Biochemist: Which surface of the mitochondrial 10 kDa heat shock protein does this 78-residue minibinder cover?

The target is: MAAVKRFRPLLDRVLVQRLSPETKTKSGLVIPEKAQEKVNEAKVVAVGAGGRNKGGEVVPVSVTIGDTVLVPEYGGTKLKFDDEDYVLLRDGDILGTFNS

The starting binder is: SGPGPDDISMEYIEAFFALLDRVIREGELRAREDTRDALARLSNYEKDVLKAARSEAERRRALRRVRYLRRRLRRLLQ

Predicted starting complex, target first:
Amino acid sequence: MAAVKRFRPLLDRVLVQRLSPETKTKSGLVIPEKAQEKVNEAKVVAVGAGGRNKGGEVVPVSVTIGDTVLVPEYGGTKLKFDDEDYVLLRDGDILGTFNS
Amino acid sequence: SGPGPDDISMEYIEAFFALLDRVIREGELRAREDTRDALARLSNYEKDVLKAARSEAERRRALRRVRYLRRRLRRLLQ
């Protein structure tokens, strides 16, 4: 049933899903609105093989499936799968990762 | 890892079409190998459309988009 992770982006594209502010507290405690400010954290769901450099070599994307990443507040292509929202971004648009 | 692409829905197929269209428009298929890979993927998704479409209208729209994208890709290989 987990069909969305079978989506394979072309080139340097990365499919992410923004995290919900309400899910940041595992004990069920809702974080106040001010602490939930506009930091856009997202989970990487699918990655492309990478883009090509000037020498024609494939440069792999900088993230892997399962990574938590910081993404721009706006931009990317919005996609909807099974009533859930995803964003398709270029690898170069990702602001940072929390895994390295 | 699991069974074949029985889980591929029309939403996923259409997302691929939108991505491919953007990649073509932005000139990102610079190597012929990438264009050939895109053609192969498009052909596989075409087969999935025939199985996944839930209505005749949805199938016709999707197949028309496949024909458009295939034409664009073939032009890049010429």
């Amino acid at each position: 049933m987990a069909a969305v992770k079978r989506f394979r982006p072309l080139l340097d594209r990365v499919l992410v899903q923004r995290l919900s502010p309400e899910t940041k507290t595992k004990s069920g405690l809702v974080i106040p609105e001010k602490a939930q400010e506009k930091v856009n954290e997202a989970k990487v769901v699918a990655v492309g093989a990478g883009g090509r450099n000037k020498g024609g070599e494939v440069v792999p994307v900088s993230v892997t499936i399962g990574d938590t990443v910081l993404v721009p507040e706006y931009g990317g292509t919005k996609l909807k799968f099974d009533d859930e929202d995803y964003v398709l971004l270029r690898d170069g648009d990702i602001l940072g990762t929390f895994n390295s | 890892s699991g069974p074949g692409p029985d889980d591929i829905s029309m939403e996923y197929i259409e997302a691929f079409f939108a991505l491919l269209d953007r990649v073509i428009r932005e000139g990102e298929l610079r190597a012929r190998e990438d264009t050939r890979d895109a053609l192969a993927r498009l052909s596989n998704y075409e087969k999935d459309v025939l199985k996944a479409a839930r209505s005749e209208a949805e199938r016709r729209r999707a197949l028309r988009r496949v024909r458009y994208l295939r034409r664009r890709l073939r032009r890049l290989l010429q």

Structural biologist: Its two helices and their connecting loop cover a largely nonpolar patch, including target Phe7, Leu10, Leu11, Leu79 and Phe81, bordered by target Arg13, Arg52 and Arg90. All structures and binding outcomes here are computed, not measured. Each candidate edits the parent sequence, meaning the best binder so far.

Biochemist: Binder Glu28 touches target Leu11 and forms salt bridges with Arg13 and Arg90. Does glutamate 28 to glycine make the association less stable?

Structural biologist: Yes, it is predicted to be less stable, so the parent sequence stays. No reliable pose emerges. Glycine probably sacrifices the charge pairing and loosens the loop.

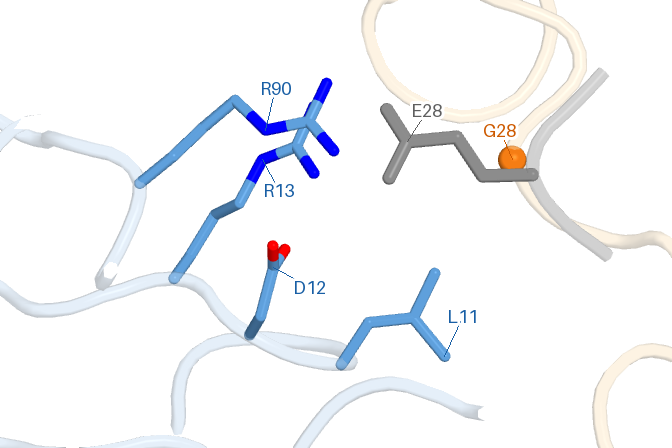
Glutamate 28 to glycine, with the old side chain gray, the new residue orange, and target Leu11, Asp12, Arg13 and Arg90 blue. Only one of the repeated predictions is pictured each time, with dashes for its possible hydrogen bonds; the description keeps to bonds found in a majority of the models.

Biochemist: Binder Gly2 grazes target Arg6, and binder Ala31 rests against target Arg52. Is the candidate with glycine 2 to valine and alanine 31 to glycine a better binder?

Structural biologist: No, it is predicted to be poorer and is dropped. Its placement is uncertain. A more flexible loop might hurt, but either edit could be responsible.

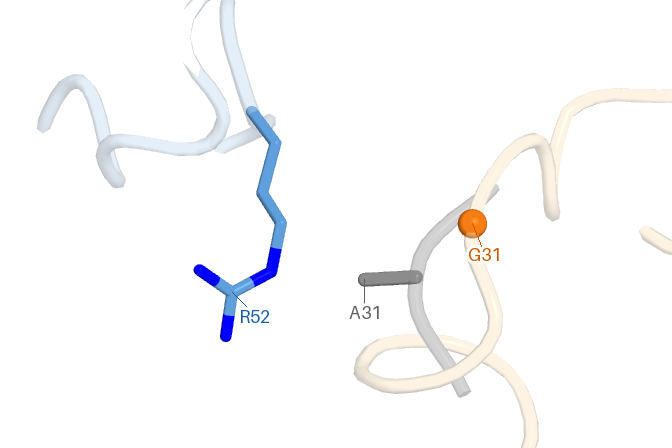
Alanine 31 to glycine beside target Arg52.

Biochemist: Binder Glu11 skims target Lys80 and Phe81, binder Arg22 hydrogen-bonds to target Thr77 near Arg13, and binder Glu28 pairs with target Arg13 and Arg90. Are glutamate 11 to methionine, arginine 22 to glutamate and glutamate 28 to aspartate a gain or a loss?

Structural biologist: A predicted gain, making this the parent sequence. Met11 lies against target Phe81 and Asp82, and Asp28 retains the salt bridges. Glu22 keeps the hydrogen bond and pairs with target Arg13. Turning repulsion into attraction plausibly helps, though no edit is isolated.

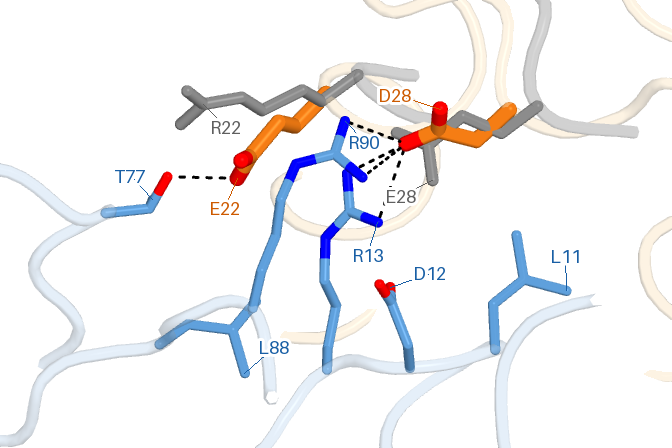
Glutamate 28 to aspartate and arginine 22 to glutamate, with target Arg13, Thr77 and Arg90.

Biochemist: Binder Met11 and Asp28 make those contacts, while Ala15 nestles against target Phe7, Leu79 and Phe81. Would methionine 11 to arginine, alanine 15 to methionine and aspartate 28 to tyrosine make binding worse or better?

Structural biologist: Far worse in the prediction, so none is kept. Without a dependable pose, I can only suspect crowding at binder position 15 and lost charge pairing at 28.

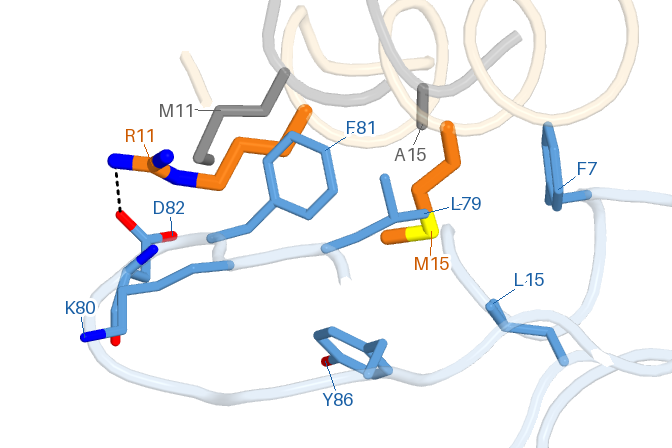
Alanine 15 to methionine and methionine 11 to arginine, with target Phe7, Leu79, Phe81 and Asp82.

Biochemist: Binder Leu19 contacts target Phe7, Pro9, Leu10, Arg13 and Leu88, and binder Glu22 engages target Arg13 and Thr77. Leucine 19 to alanine with glutamate 22 to valine leaves binding about equal: true or false?

Structural biologist: True, as modelled, and the parent sequence stands. Both new side chains make only glancing contact. Binder Val23 and Glu26 pick up contacts with target Arg13, which may compensate.

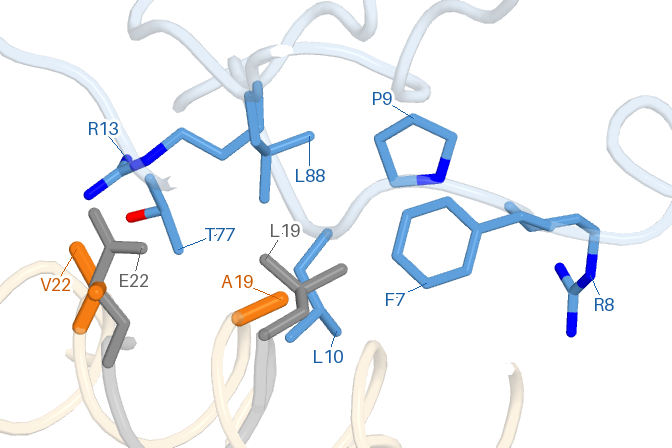
Leucine 19 to alanine and glutamate 22 to valine, with target Phe7, Leu10, Arg13, Thr77 and Leu88.

Biochemist: Does alanine 15 to valine, facing target Phe7, Leu79 and Phe81, strengthen or weaken the complex?

Structural biologist: Neither, by prediction, so alanine stays. Valine still meets target Phe7 and Leu79, suggesting that a little extra bulk fits without benefit.

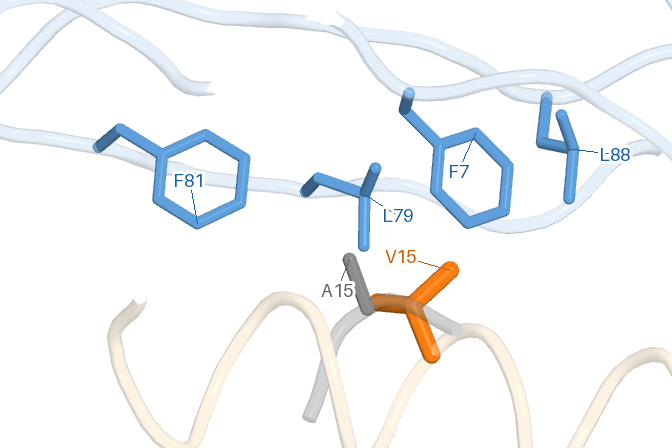
Alanine 15 to valine among target Phe7, Leu79, Phe81 and Leu88.

Biochemist: Binder Met11 leans on target Phe81 and Asp82. Does methionine 11 to glutamate destabilize the association?

Structural biologist: No, predicted stability rises, and this reversal is kept. Glu11 touches target Phe81 and hydrogen-bonds to the backbone of Asp82, perhaps outweighing the nearby like charge. The earlier gain therefore seems to come from binder position 22, 28 or both.

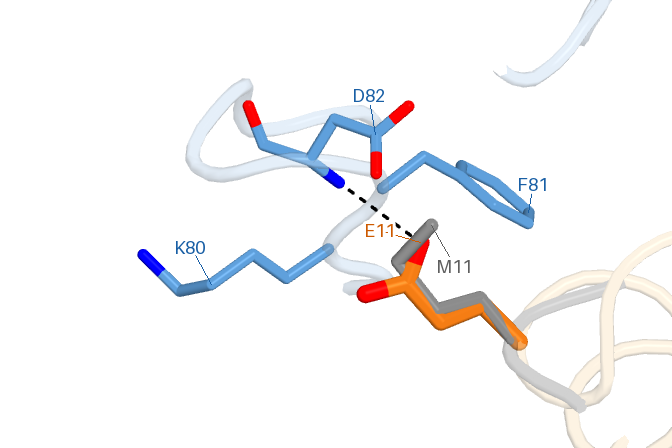
Methionine 11 to glutamate beside target Lys80, Phe81 and Asp82.

Biochemist: Binder Ala18, in the first helix, has no consistent target contact. Does alanine 18 to isoleucine give a better binder?

Structural biologist: Yes, it is predicted to bind better and becomes the parent sequence. Isoleucine reaches target Leu79, probably extending the hydrophobic interface, although binder Arg30 loses its hydrogen bond to the backbone of target Arg52.

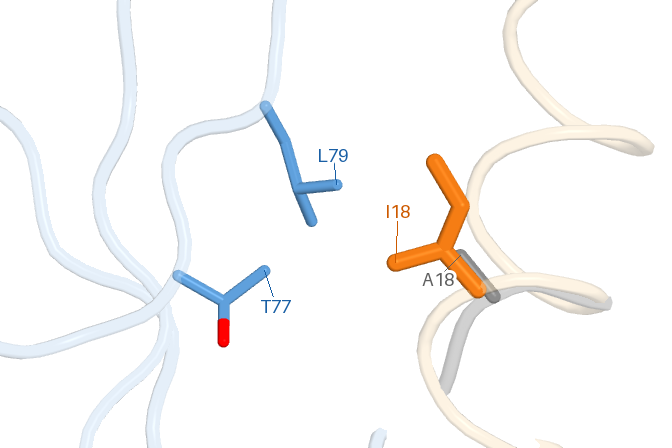
Alanine 18 to isoleucine near target Thr77 and Leu79.

Biochemist: Binder Phe16 sits against target Leu10, and binder Leu29 brushes target Leu11. Is phenylalanine 16 to leucine with leucine 29 to tyrosine a gain or a loss?

Structural biologist: A large predicted loss, so both are discarded. Leu16 only grazes target Phe7, and Tyr29 finds no lasting partner. Uncovering target Leu10 may matter, but the edits' effects cannot be separated.

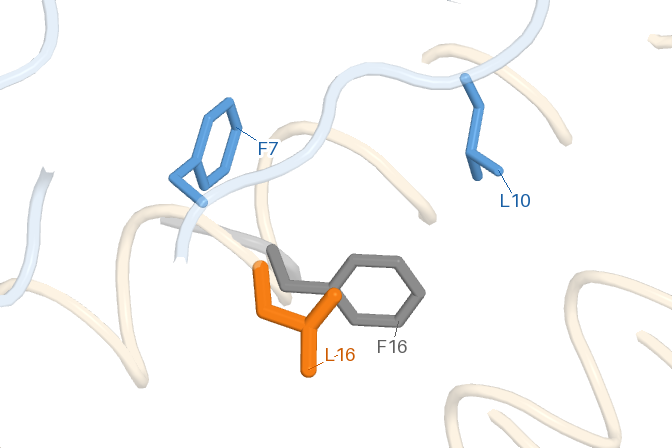
Phenylalanine 16 to leucine with target Phe7 and Leu10.

Biochemist: Binder Asp7, in the opening loop, makes no persistent contact. Would aspartate 7 to glutamate make binding worse or better?

Structural biologist: Neither, as computed, and it is not kept. Binder Tyr12 gains a hydrogen bond to the backbone of target Val4, but Glu7 remains unengaged, probably explaining the tie.

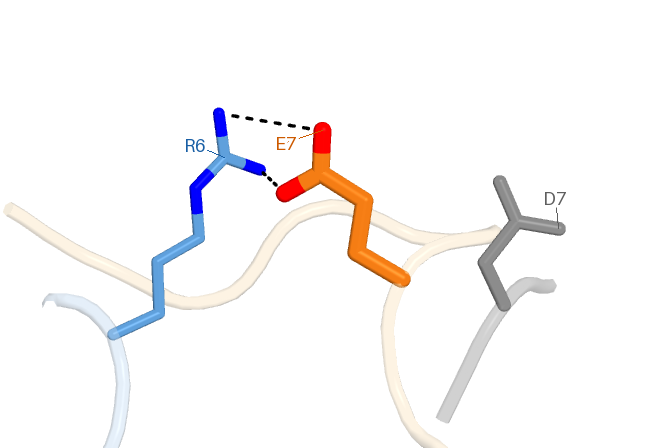
Aspartate 7 to glutamate with target Arg6.

Biochemist: Binder Tyr12 contacts target Ala3, Phe7 and Phe81 and hydrogen-bonds to the backbone of Arg6 and Phe7. Binder Ile18 meets target Leu79, and binder Asp28 bridges target Arg13 and Arg90. Tyrosine 12 to aspartate, isoleucine 18 to leucine and aspartate 28 to glutamate leave binding about equal: true or false?

Structural biologist: False; predicted binding is worse, and the parent sequence holds. Asp12 retains only target Phe81, Leu18 skims target Thr77 and Leu79, and Glu28 keeps the salt bridges. Binder Leu19 also loses target Phe7, and binder Glu26 loses target Arg90. Thinner packing along the first helix is a plausible cause.

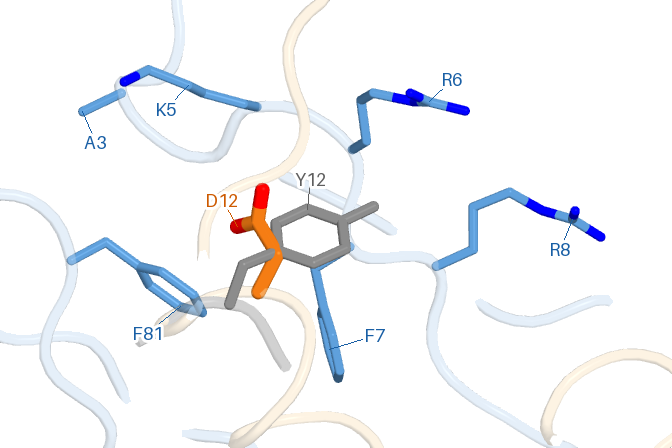
Tyrosine 12 to aspartate with target Ala3, Arg6, Phe7 and Phe81.

Biochemist: Binder Tyr12 has those same partners, while Phe16 and Leu20 touch target Leu10. Do tyrosine 12 to phenylalanine, phenylalanine 16 to leucine and leucine 20 to glutamine strengthen or weaken the complex?

Structural biologist: They greatly weaken it in the prediction and are dropped. No pose is trustworthy. Removing the tyrosine hydroxyl and reducing nonpolar cover over target Leu10 could both contribute.

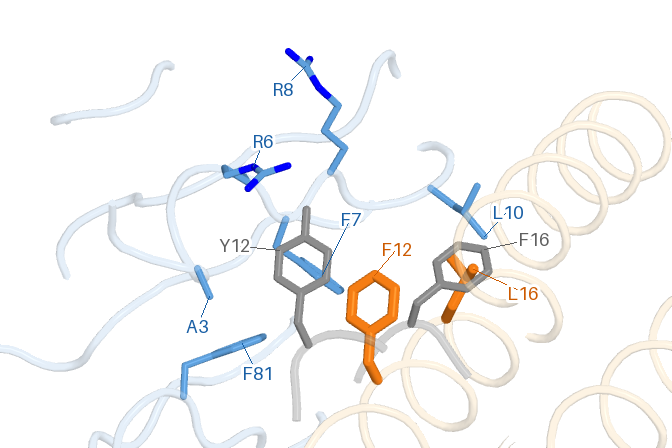
Tyrosine 12 to phenylalanine and phenylalanine 16 to leucine, overlaid on the parent sequence's pose, with target Arg6, Phe7, Leu10 and Phe81.

Biochemist: Binder Asp34, in the second helix, touches target Leu11 and forms a salt bridge with Arg52. Does aspartate 34 to isoleucine make the association less stable?

Structural biologist: Yes, far less stable by prediction, so aspartate stays. The candidate cannot be placed reliably, likely because isoleucine offers the arginine no countercharge.

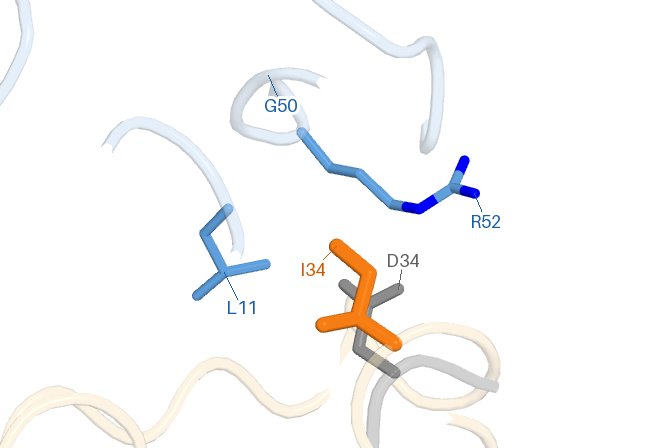
Aspartate 34 to isoleucine beside target Leu11, Gly50 and Arg52.

Biochemist: Binder Glu11, Val23 and Ala31 contact target Asp82, Leu10 and Arg52, respectively. Do glutamate 11 to glutamine, valine 23 to glutamine and alanine 31 to tyrosine give a better binder?

Structural biologist: No, a much poorer one is predicted, and it is set aside. With no convincing pose, polarity beside target Leu10 and bulk beside Arg52 are only possible explanations.

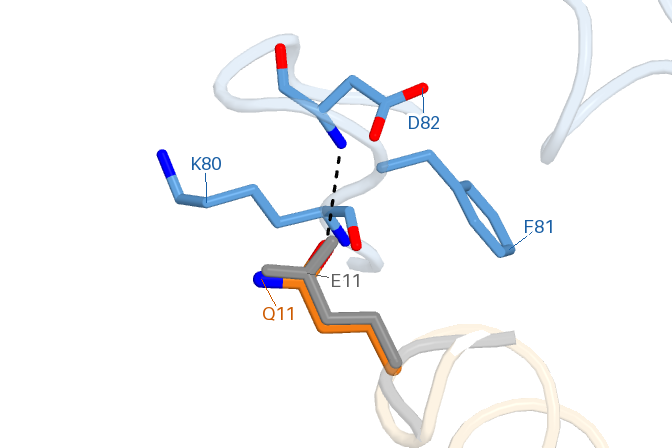
Glutamate 11 to glutamine near target Lys80, Phe81 and Asp82.

Biochemist: Binder Ala38, in the second helix, has no regular target partner. Is alanine 38 to threonine a gain or a loss?

Structural biologist: Seemingly a wash in the prediction, so alanine remains. Threonine reaches target Leu10, perhaps adding little because other binder residues already cover it.

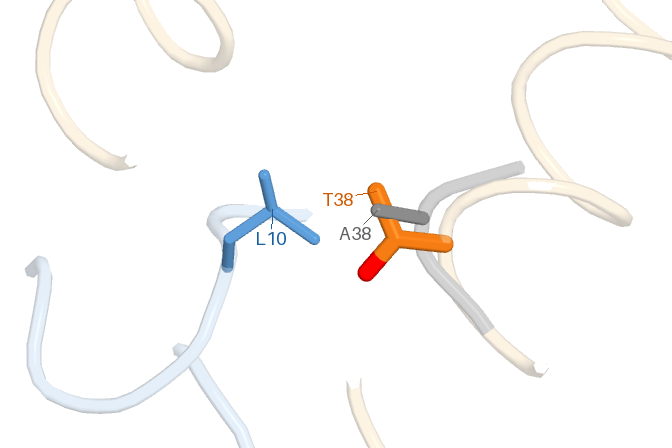
Alanine 38 to threonine beside target Leu10.

Biochemist: Binder Asp6 makes no stable contact, while Tyr12 engages target Ala3, Arg6, Phe7 and Phe81. Would aspartate 6 to glycine with tyrosine 12 to threonine make binding worse or better?

Structural biologist: Better, as modelled, and both carry forward. The Gly6 backbone hydrogen-bonds to target Arg6. Thr12 bonds to the backbone of target Ala3 and rests against Arg6 and Phe7, while binder Arg30 regains target Arg52. Together the smaller residues may fit the target's N-terminal segment more closely.

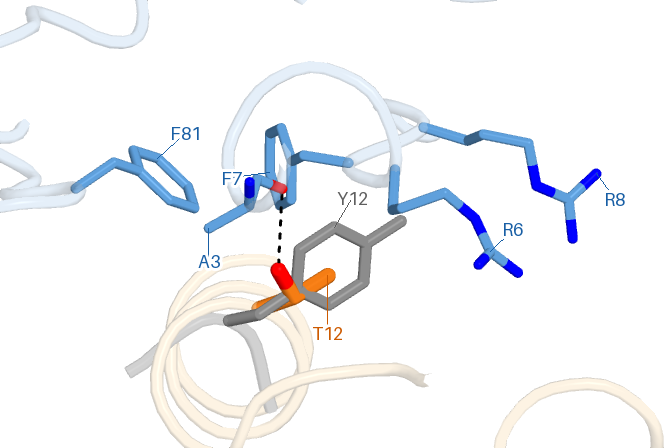
Tyrosine 12 to threonine with target Ala3, Arg6, Phe7 and Phe81.

Biochemist: Binder Asp34 still pairs with target Arg52 beside Leu11. Aspartate 34 to asparagine leaves binding about equal: true or false?

Structural biologist: False; computed binding is far worse, and the edit is rejected. Asn34 keeps target Leu11 but loses Arg52. Binder Arg30 also loses that arginine, and binder Glu22 its salt bridge to target Arg13. Since asparagine is nearly the same size, the charge appears to be what matters.

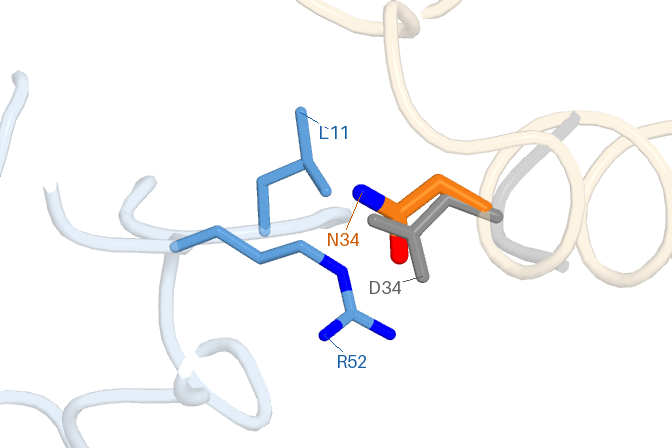
Aspartate 34 to asparagine with target Leu11 and Arg52.

Biochemist: Binder Glu22 engages target Arg13 and Thr77, and binder Asp34 meets target Leu11 and Arg52. Do glutamate 22 to alanine and aspartate 34 to serine strengthen or weaken the complex?

Structural biologist: They are predicted to weaken it sharply, so neither is kept. Ala22 just brushes target Thr77, and Ser34 hardly reaches target Leu11 and Arg52. Binder Arg30 and Glu33 lose their bonds to that arginine too. This fits a need for charge at binder position 34, though the other edit may contribute.

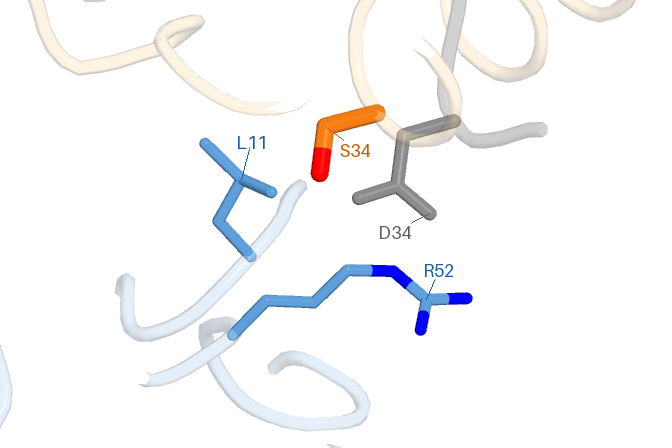
Aspartate 34 to serine with target Leu11 and Arg52.

Biochemist: Which candidate is best overall?

Structural biologist: The one carrying aspartate 6 to glycine, tyrosine 12 to threonine, alanine 18 to isoleucine, arginine 22 to glutamate and glutamate 28 to aspartate. It is predicted to bind far better than the starting binder, with a confidently modelled interface.

Its sequence is: SGPGPGDISMETIEAFFILLDEVIREGDLRAREDTRDALARLSNYEKDVLKAARSEAERRRALRRVRYLRRRLRRLLQ

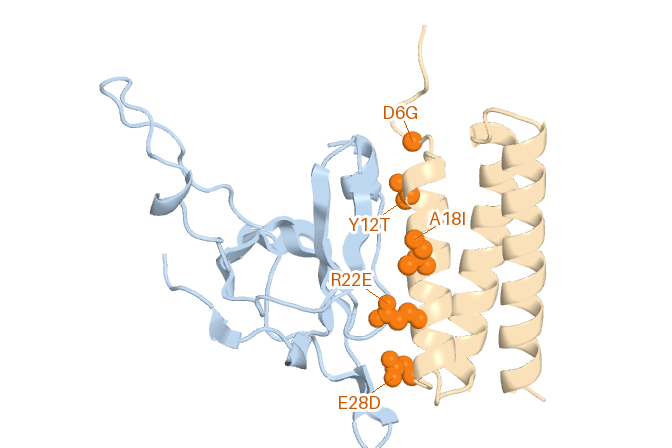
The whole final complex, with the target pale blue, the binder pale orange and side chains that differ from the start as orange spheres.

Biochemist: What does this target want from a binder?

Structural biologist: The predictions favor acidic side chains facing the target's arginines. The clearest case is binder Asp34 against target Arg52, followed by an acid at binder position 28 against target Arg13 and Arg90. Binder Glu22 and Glu26 join that network.

They also favor a nonpolar face on the first helix: a small residue at 15, isoleucine at 18 against target Leu79, and probably binder Phe16 and Val23 over target Leu10. Binder Leu19 looks central, yet replacing it together with Glu22 changes little. Nearer the binder's N-terminus, they favor hydrogen bonds involving backbone, from Glu11 and from Gly6 and Thr12 as a pair.

They argue against neutral residues at binder position 34 and glycine at 28. Less certainly, because those edits come in combinations, they discourage shrinking binder Phe16 or placing polar side chains at binder positions 20 and 23.